Side-chain swaps in a nanobody against an ankyrin repeat protein

The target is an ankyrin repeat domain-containing protein from Weeksellaceae.

Target sequence: MKKLFSASFILLLLATISAQEITSEIKMMFKNDDITNFKKIISPEMINKCYSIENSSYSLLALSIKMDRPKIFNKLIEEKANLHLICDDKSPLMYAAKYGNADFTQKLLEKGVDKNQKSAKGNTALYYANKYSHSEIIKMLQ

Starting nanobody, numbered sequentially: QVQLVESGGGLVQAGGSLRLSCAASGSISGFYRQGWYRQAPGKQRELVAAIGYSGRIRYADSVKGRFTLSRDNAKNTVYLQMNSLKPEDTAVYYCNVQGFTPYWGQGTQVTVSS

Folding the sequences together gives this model.
Amino acid sequence: MKKLFSASFILLLLATISAQEITSEIKMMFKNDDITNFKKIISPEMINKCYSIENSSYSLLALSIKMDRPKIFNKLIEEKANLHLICDDKSPLMYAAKYGNADFTQKLLEKGVDKNQKSAKGNTALYYANKYSHSEIIKMLQ
Amino acid sequence: QVQLVESGGGLVQAGGSLRLSCAASGSISGFYRQGWYRQAPGKQRELVAAIGYSGRIRYADSVKGRFTLSRDNAKNTVYLQMNSLKPEDTAVYYCNVQGFTPYWGQGTQVTVSS
């Protein structure tokens, strides 16, 4: 019991502590959904970090969801990105629910993500789907 | 710097139609959503219709079936066809591009008289 909760808790703390600024190179690749150059630079060390952008932070997977970038999203899935990584108190599934991205929501659920994962504030992805009135996603998450 | 230019607003009787357009000058390669918001007097700005980078279109429930959003990628222009207009559609309509930096138009007035 303690070790399982401790590992989860430590992962959340590490994610919130280790935010670093996104480079202009990576930012440009997201702007254009540039999988060709993204493949050349991506490394295991990059995949599961939180990157700060203005007043928020995102994993690369969360950023691909926010920006609706299917090529980069799919590549990160292939590279085994942590599907439960919390940046700025939201998991990738919570971001997909917030932004109304039903296709990415379905893909995450097919990968077996914990739809009941809670943020530090106690919010689930279903909370965000309801808050932003995304009826398709509400049905998926119920 | 991107500039957004709205046109097509005006006065129309209930049941009528208007077509709004929003042309973007300059590059918007970093966007994730483009569309229209509206703000009635004394109310908060609300989403009307938006199109995502992947082409998915989303409408506010209050306008579904009456409004149609389309985009001409070659012209960097979005259009909002507004049919079966009601007095409650009266608002200033704002073009918006969401990305790393949000861009807003100056707004165009739509007034629907009964």

Every structure and outcome described here was computed, not measured.

The first mutant, with S29R, Y32N and Y53R, was predicted to bind worse than the start and was set aside. In the CDR loops, Tyr32 had rested against the target's Lys66 and Met67, and Tyr53 against its Asp33, Asp68, Arg69 and Pro70. Both rings were gone, but the mutant had no reliable pose to show what mattered.

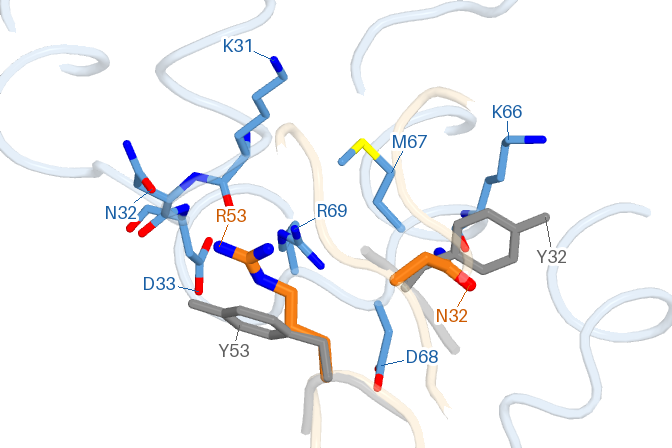
Y53R and Y32N overlaid on the earlier pose near target Lys66 to Arg69, with old side chains gray, new ones orange and target residues blue. These views use one predicted model apiece and draw its polar contacts as dashes; only those that persist from model to model count as bonds in the text.

G52T probably tightened binding, the prediction indicated. Gly52 in CDR2 had only grazed the target's Asp68, whereas threonine packed against it and formed a hydrogen bond. That apparently outweighed losing Tyr53's backbone bond to the same aspartate and Arg56's salt bridge to target Glu136. This became the best design so far, the basis for further swaps and comparisons.

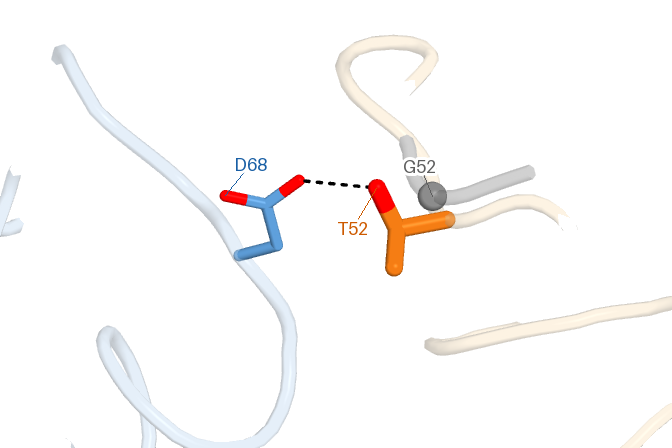
G52T beside target Asp68.

Scoring G30D suggested poorer binding, and it was dropped. Gly30 in CDR1 had brushed the target's Lys31, Met67 and Arg69, while aspartate packed against Lys31. An acid beside a lysine looks favorable, so the contacts do not explain the decline.

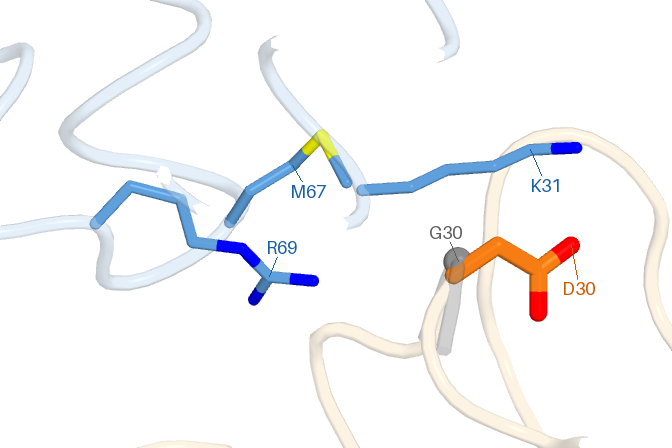
G30D near target Lys31, Met67 and Arg69.

The mutant with Q34M, R58N and G99A was predicted to bind far worse and was discarded, with no dependable pose. Of the replaced residues, only Arg58 had steadily engaged the target, bonding to its Tyr132 backbone and lying against His134.

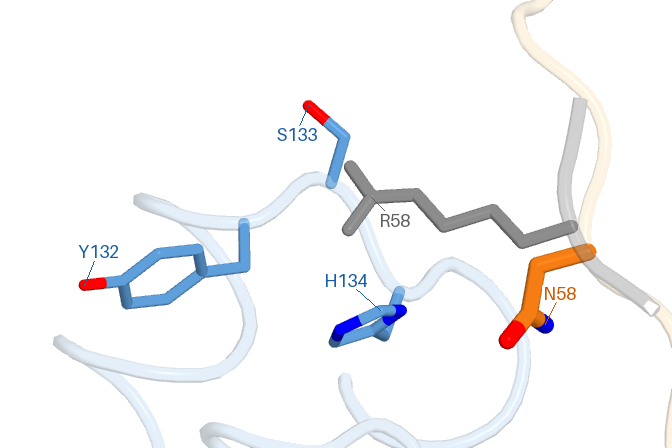
R58N near target Tyr132 and His134.

Together, G30D, G99A and T101K probably strengthened binding in the model, and all were kept. Asp30 skimmed the target's Met67 and Arg69. In CDR3, Ala99 gained a faint touch on target Glu54, which Lys101 grazed as threonine had. Charge attraction may have helped, but these light contacts explain little.

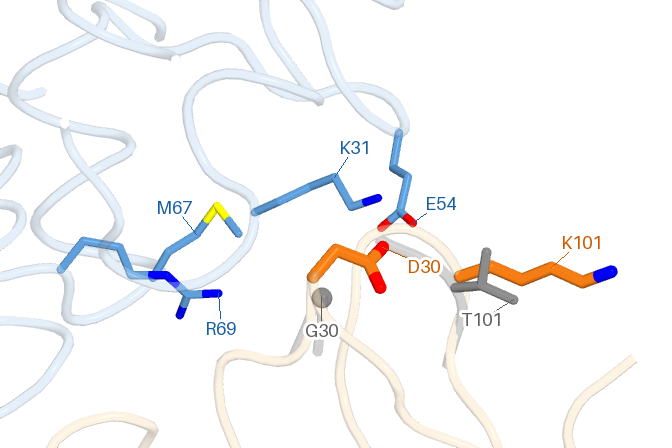
G30D and T101K with target Lys31, Glu54, Met67 and Arg69.

Scoring S29W, D30Y and Y53N suggested much poorer binding, so they were dropped. Ser29 had lain against the target's Lys31 and made a backbone hydrogen bond to Arg69, which Asp30 and Tyr53 also touched. Two large rings may have crowded CDR1, though no trustworthy pose emerged to confirm it.

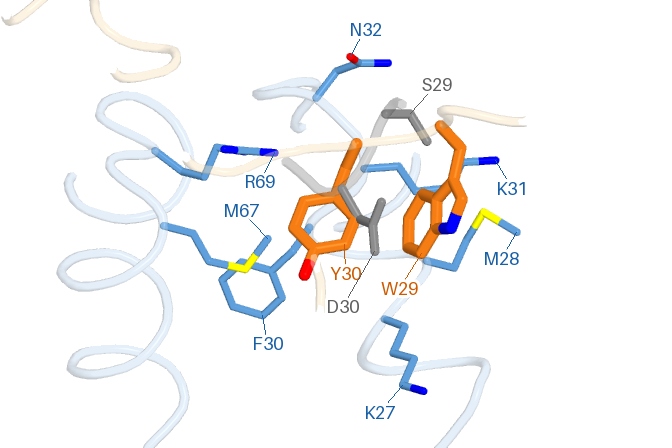
S29W and D30Y overlaid on the earlier pose near target Lys31 and Arg69.

The R58N mutant was predicted to bind worse and was not kept. The shorter asparagine lost arginine's hydrogen bond to the target's Tyr132 backbone and only brushed Tyr99, Gly100 and His134. The binder's Arg33 gained packing on target Tyr99, apparently too little to compensate.

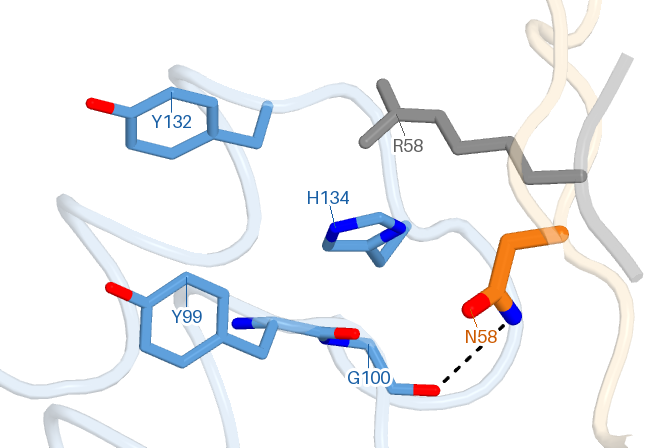
R58N among target Tyr99, Gly100, Tyr132 and His134.

Combining Y32F, Q34T and R58N probably gave tighter binding, by the same calculation, and this became the best design so far. Phe32 kept tyrosine's packing on the target's Lys66 and Met67, while position 34 still had no steady contact. This time Asn58 bonded to the target's Gly100 backbone. The binder's Arg33 met target Tyr99 and framework Asp61 bonded to target Ser135, although Ser29 lost its bond to target Arg69. The value of Asn58 thus seemed to depend on the accompanying swaps.

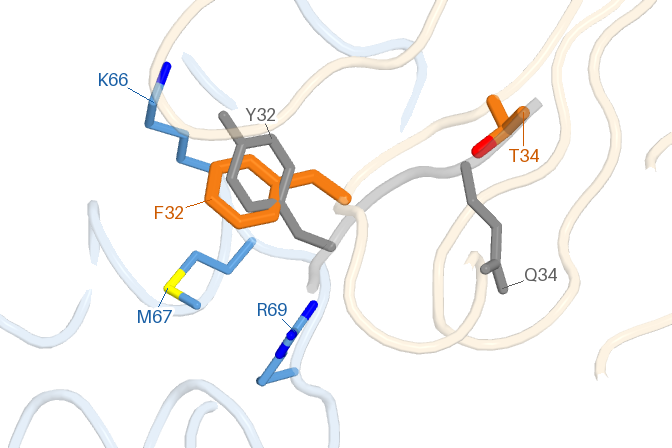
Y32F and Q34T with target Lys66, Met67 and Arg69.

Scoring the reversal F32Y suggested far poorer binding, so Phe32 stayed. Tyrosine kept the packing and added hydrogen bonds to the target's Lys66 and Tyr99, and Ser29 regained its bond. However, Asn58 and Asp61 lost theirs. One hydroxyl may have shifted the binder enough to cost more at a distance than it gained locally.

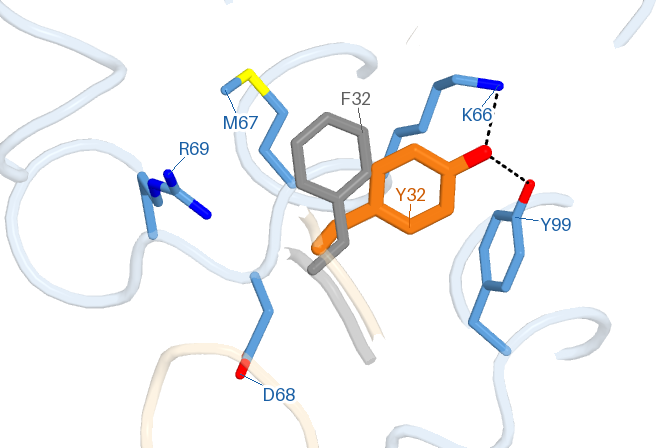
F32Y near target Lys66, Met67 and Tyr99.

The mutant carrying F31W, S54I and F100E was predicted to bind far worse and was discarded without a credible pose. Phe31 had hardly touched the target, but Ser54 had hydrogen-bonded to target Asp68, which an isoleucine side chain cannot do. Phe100 in CDR3 had packed on the target's Ile53, Glu54 and Leu63, a partly greasy, partly acidic patch that would seem unwelcoming to glutamate.

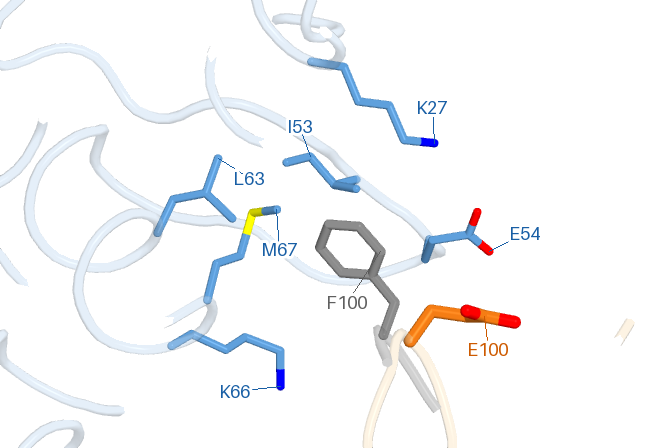
F100E overlaid on the earlier pose near target Ile53, Glu54 and Leu63.

Y53E, S54L and R56K probably loosened binding, as modelled, and were dropped. Glu53 formed salt bridges with the target's Lys31 and Arg69, Leu54 leaned on Arg69, and Lys56 bonded to target Asn101. In exchange, Tyr53's packing and the hydrogen bonds from positions 53 and 54 to target Asp68 disappeared. Salt bridges at a protein surface compete with water and may not have repaid those losses.

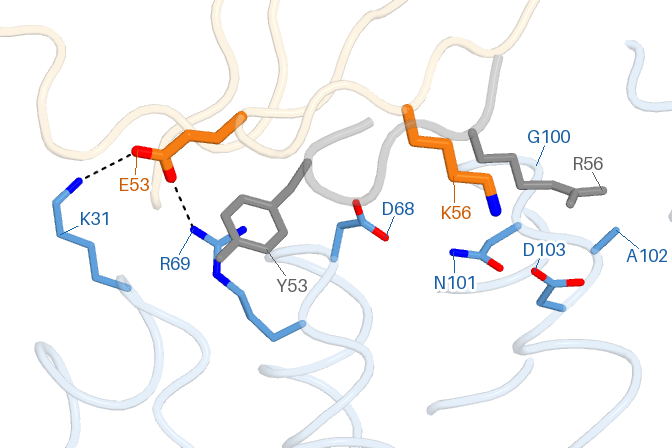
Y53E and R56K with target Lys31, Asp68, Arg69 and Asn101.

Scoring Y53R, R56Y and F100M suggested much weaker binding, and none was kept. Arg56 had made only glancing contacts. The other swaps put a positive charge near the target's Arg69 and replaced the flat ring on its Ile53 and Leu63 with a flexible chain. Either could have hurt, but the pose was too uncertain to tell.

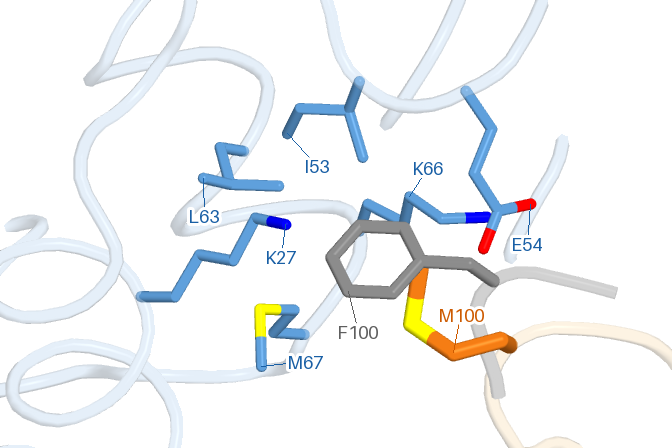
F100M near target Ile53, Glu54 and Leu63.

The F32R mutant was predicted to bind far worse, leaving Phe32 in place. Arginine still lay against the target's Lys66 and Met67 and added a bond to its Tyr99 backbone. Yet the binder lost Arg33's packing on that tyrosine, Thr52's packing on target Asp68 and Asn58's bond to target Gly100. As with tyrosine, a polar tip at position 32 seemed to disturb contacts elsewhere.

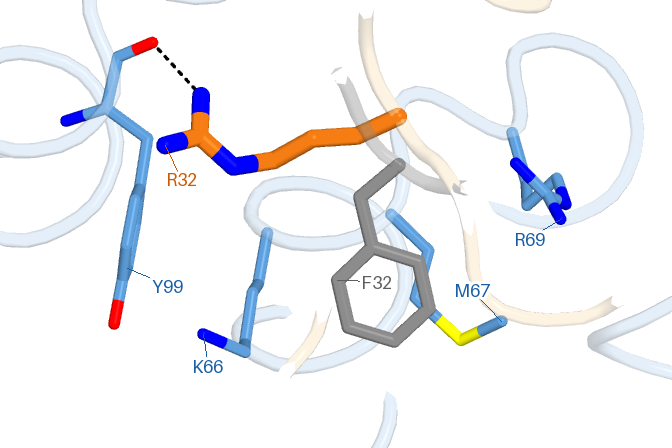
F32R near target Lys66, Met67 and Tyr99.

F32V, T52Y and N58H probably weakened binding greatly, according to the prediction, and were discarded. They shrank the side chain on the target's Met67 and enlarged those bonded to its Asp68 and Gly100. Without a reliable pose, no single swap could be blamed.

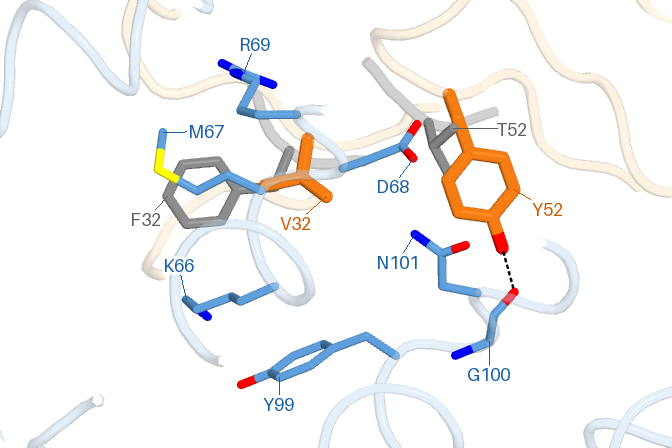
F32V and T52Y with target Lys66, Met67, Asp68 and Gly100.

Scoring T34M, Y53I and Q98E suggested better binding, making this the best design so far. Met34, like threonine, had no steady contact, and Glu98 only skimmed the target's Lys66 and Tyr99. Ile53 gave up tyrosine's packing and backbone bond for light touches, and Phe32 came off target Lys66. Meanwhile, Ser54 exchanged its earlier bonds to target Asp68 for ones to that residue's backbone and to Arg69, and Arg56 formed a salt bridge with the aspartate. The smaller residue at 53 may have let CDR2 resettle, though its effect was not isolated.

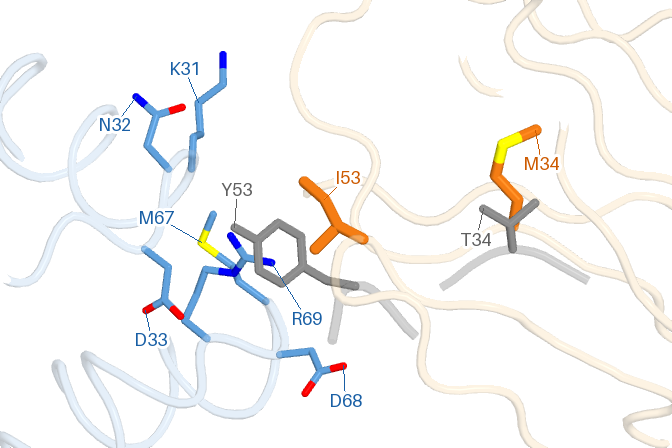
Y53I and T34M with target Lys31, Asp33, Asp68 and Arg69.

The mutant with R33K, N58Y and F100Y was predicted to bind far worse, lacked a dependable pose and was dropped. Each swap altered an established contact: Arg33 with the target's Tyr99, Asn58 with its Gly100, and Phe100 with its Lys27, Ile53, Glu54, Leu63 and Met67.

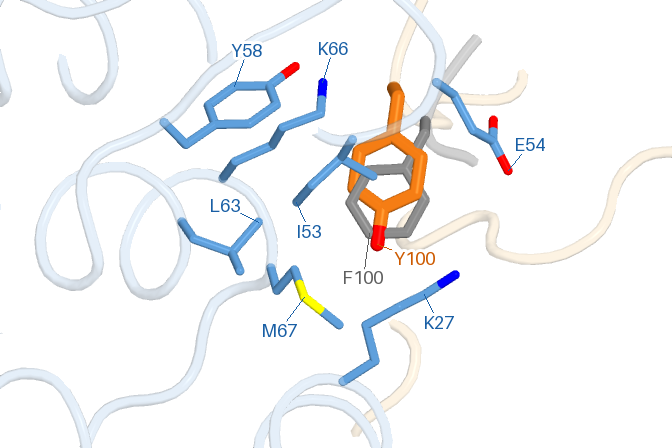
F100Y near target Lys27, Ile53, Leu63 and Met67.

R33V, I53E and F100Y probably left binding much looser in the model, and were not kept. Val33 still met the target's Tyr99, and Glu53 formed a salt bridge with its Arg69, but Ser54 lost its bonds to that arginine and the Asp68 backbone. Tyr100 gained backbone hydrogen bonds to target Ser56 and Tyr58 while leaving Lys27 and Met67. Again, new polar contacts apparently failed to replace the old fit.

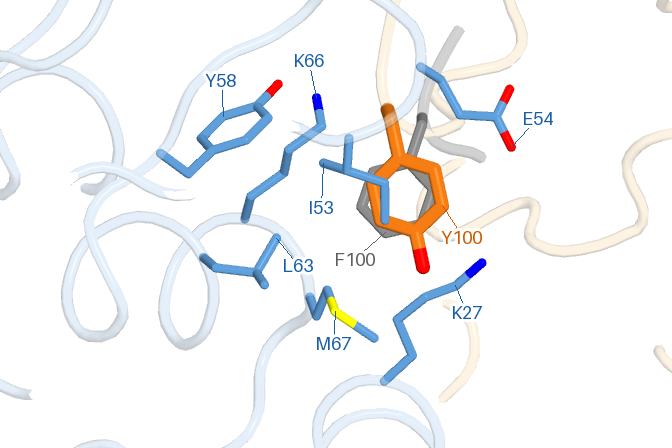
F100Y with target Lys27, Ile53, Tyr58 and Met67.

Scoring D30E, E98Y and F100D suggested far poorer binding, so they were dropped. The swaps lengthened the acid against the target's Lys31, added bulk near its Lys66, and put a small acid where a ring had covered its Ile53 and Leu63. Lost nonpolar packing is a plausible cause, but no credible pose emerged.

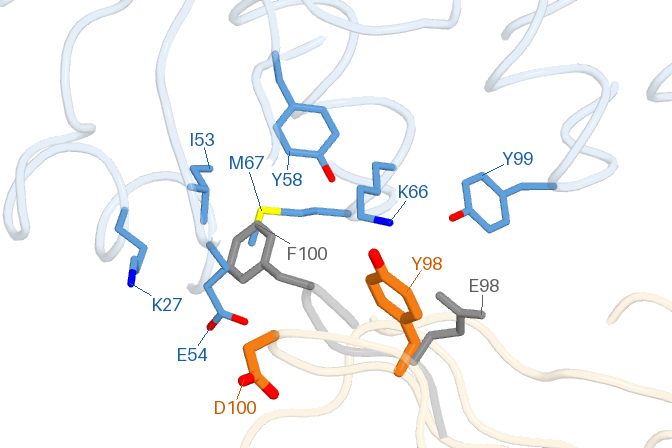
F100D and E98Y overlaid on the earlier pose near target Ile53, Glu54, Lys66 and Tyr99.

The best design overall carried G30D, Y32F, Q34M, G52T, Y53I, R58N, Q98E, G99A and T101K. It had a confidently modelled interface and was predicted to bind far better than the start.

Final sequence: QVQLVESGGGLVQAGGSLRLSCAASGSISDFFRMGWYRQAPGKQRELVAAITISGRINYADSVKGRFTLSRDNAKNTVYLQMNSLKPEDTAVYYCNVEAFKPYWGQGTQVTVSS

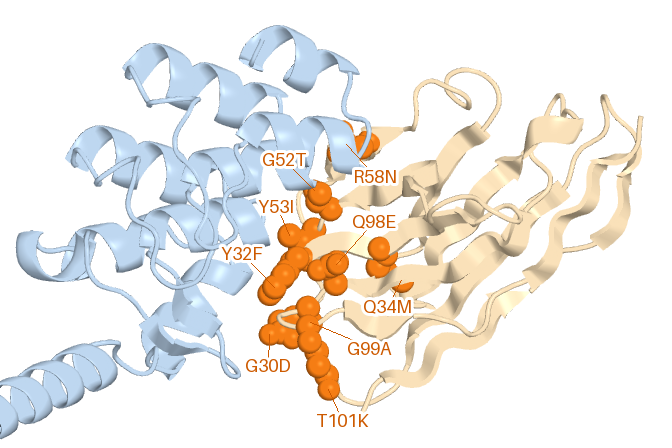
The final complex, with the target pale blue, the binder pale orange and side chains that differ from the start as orange spheres.

The predictions favor a binder with two nonpolar rings: Phe32 against the target's Met67, and Phe100 across its Lys27, Ile53, Glu54, Leu63 and Met67. They also favor a polar grip on the target's Asp68 and Arg69, with small hydroxyl side chains at binder positions 52 and 54 and arginine at 56. Thr52 was the only swap to improve the prediction alone. In support, Asp30 met target Lys31, Arg33 met target Tyr99, Asn58 bonded to target Gly100, and Asp61 to target Ser135. Asp30 and Asn58 were favored only in combination with other swaps.

The predictions disfavor tyrosine or arginine in place of Phe32. Every mutant that replaced Phe100 or Ser54, or put a charge at position 53, also fared worse, though always alongside other swaps. Extra hydrogen bonds and salt bridges are best judged by what the rest of the interface gives up to make them.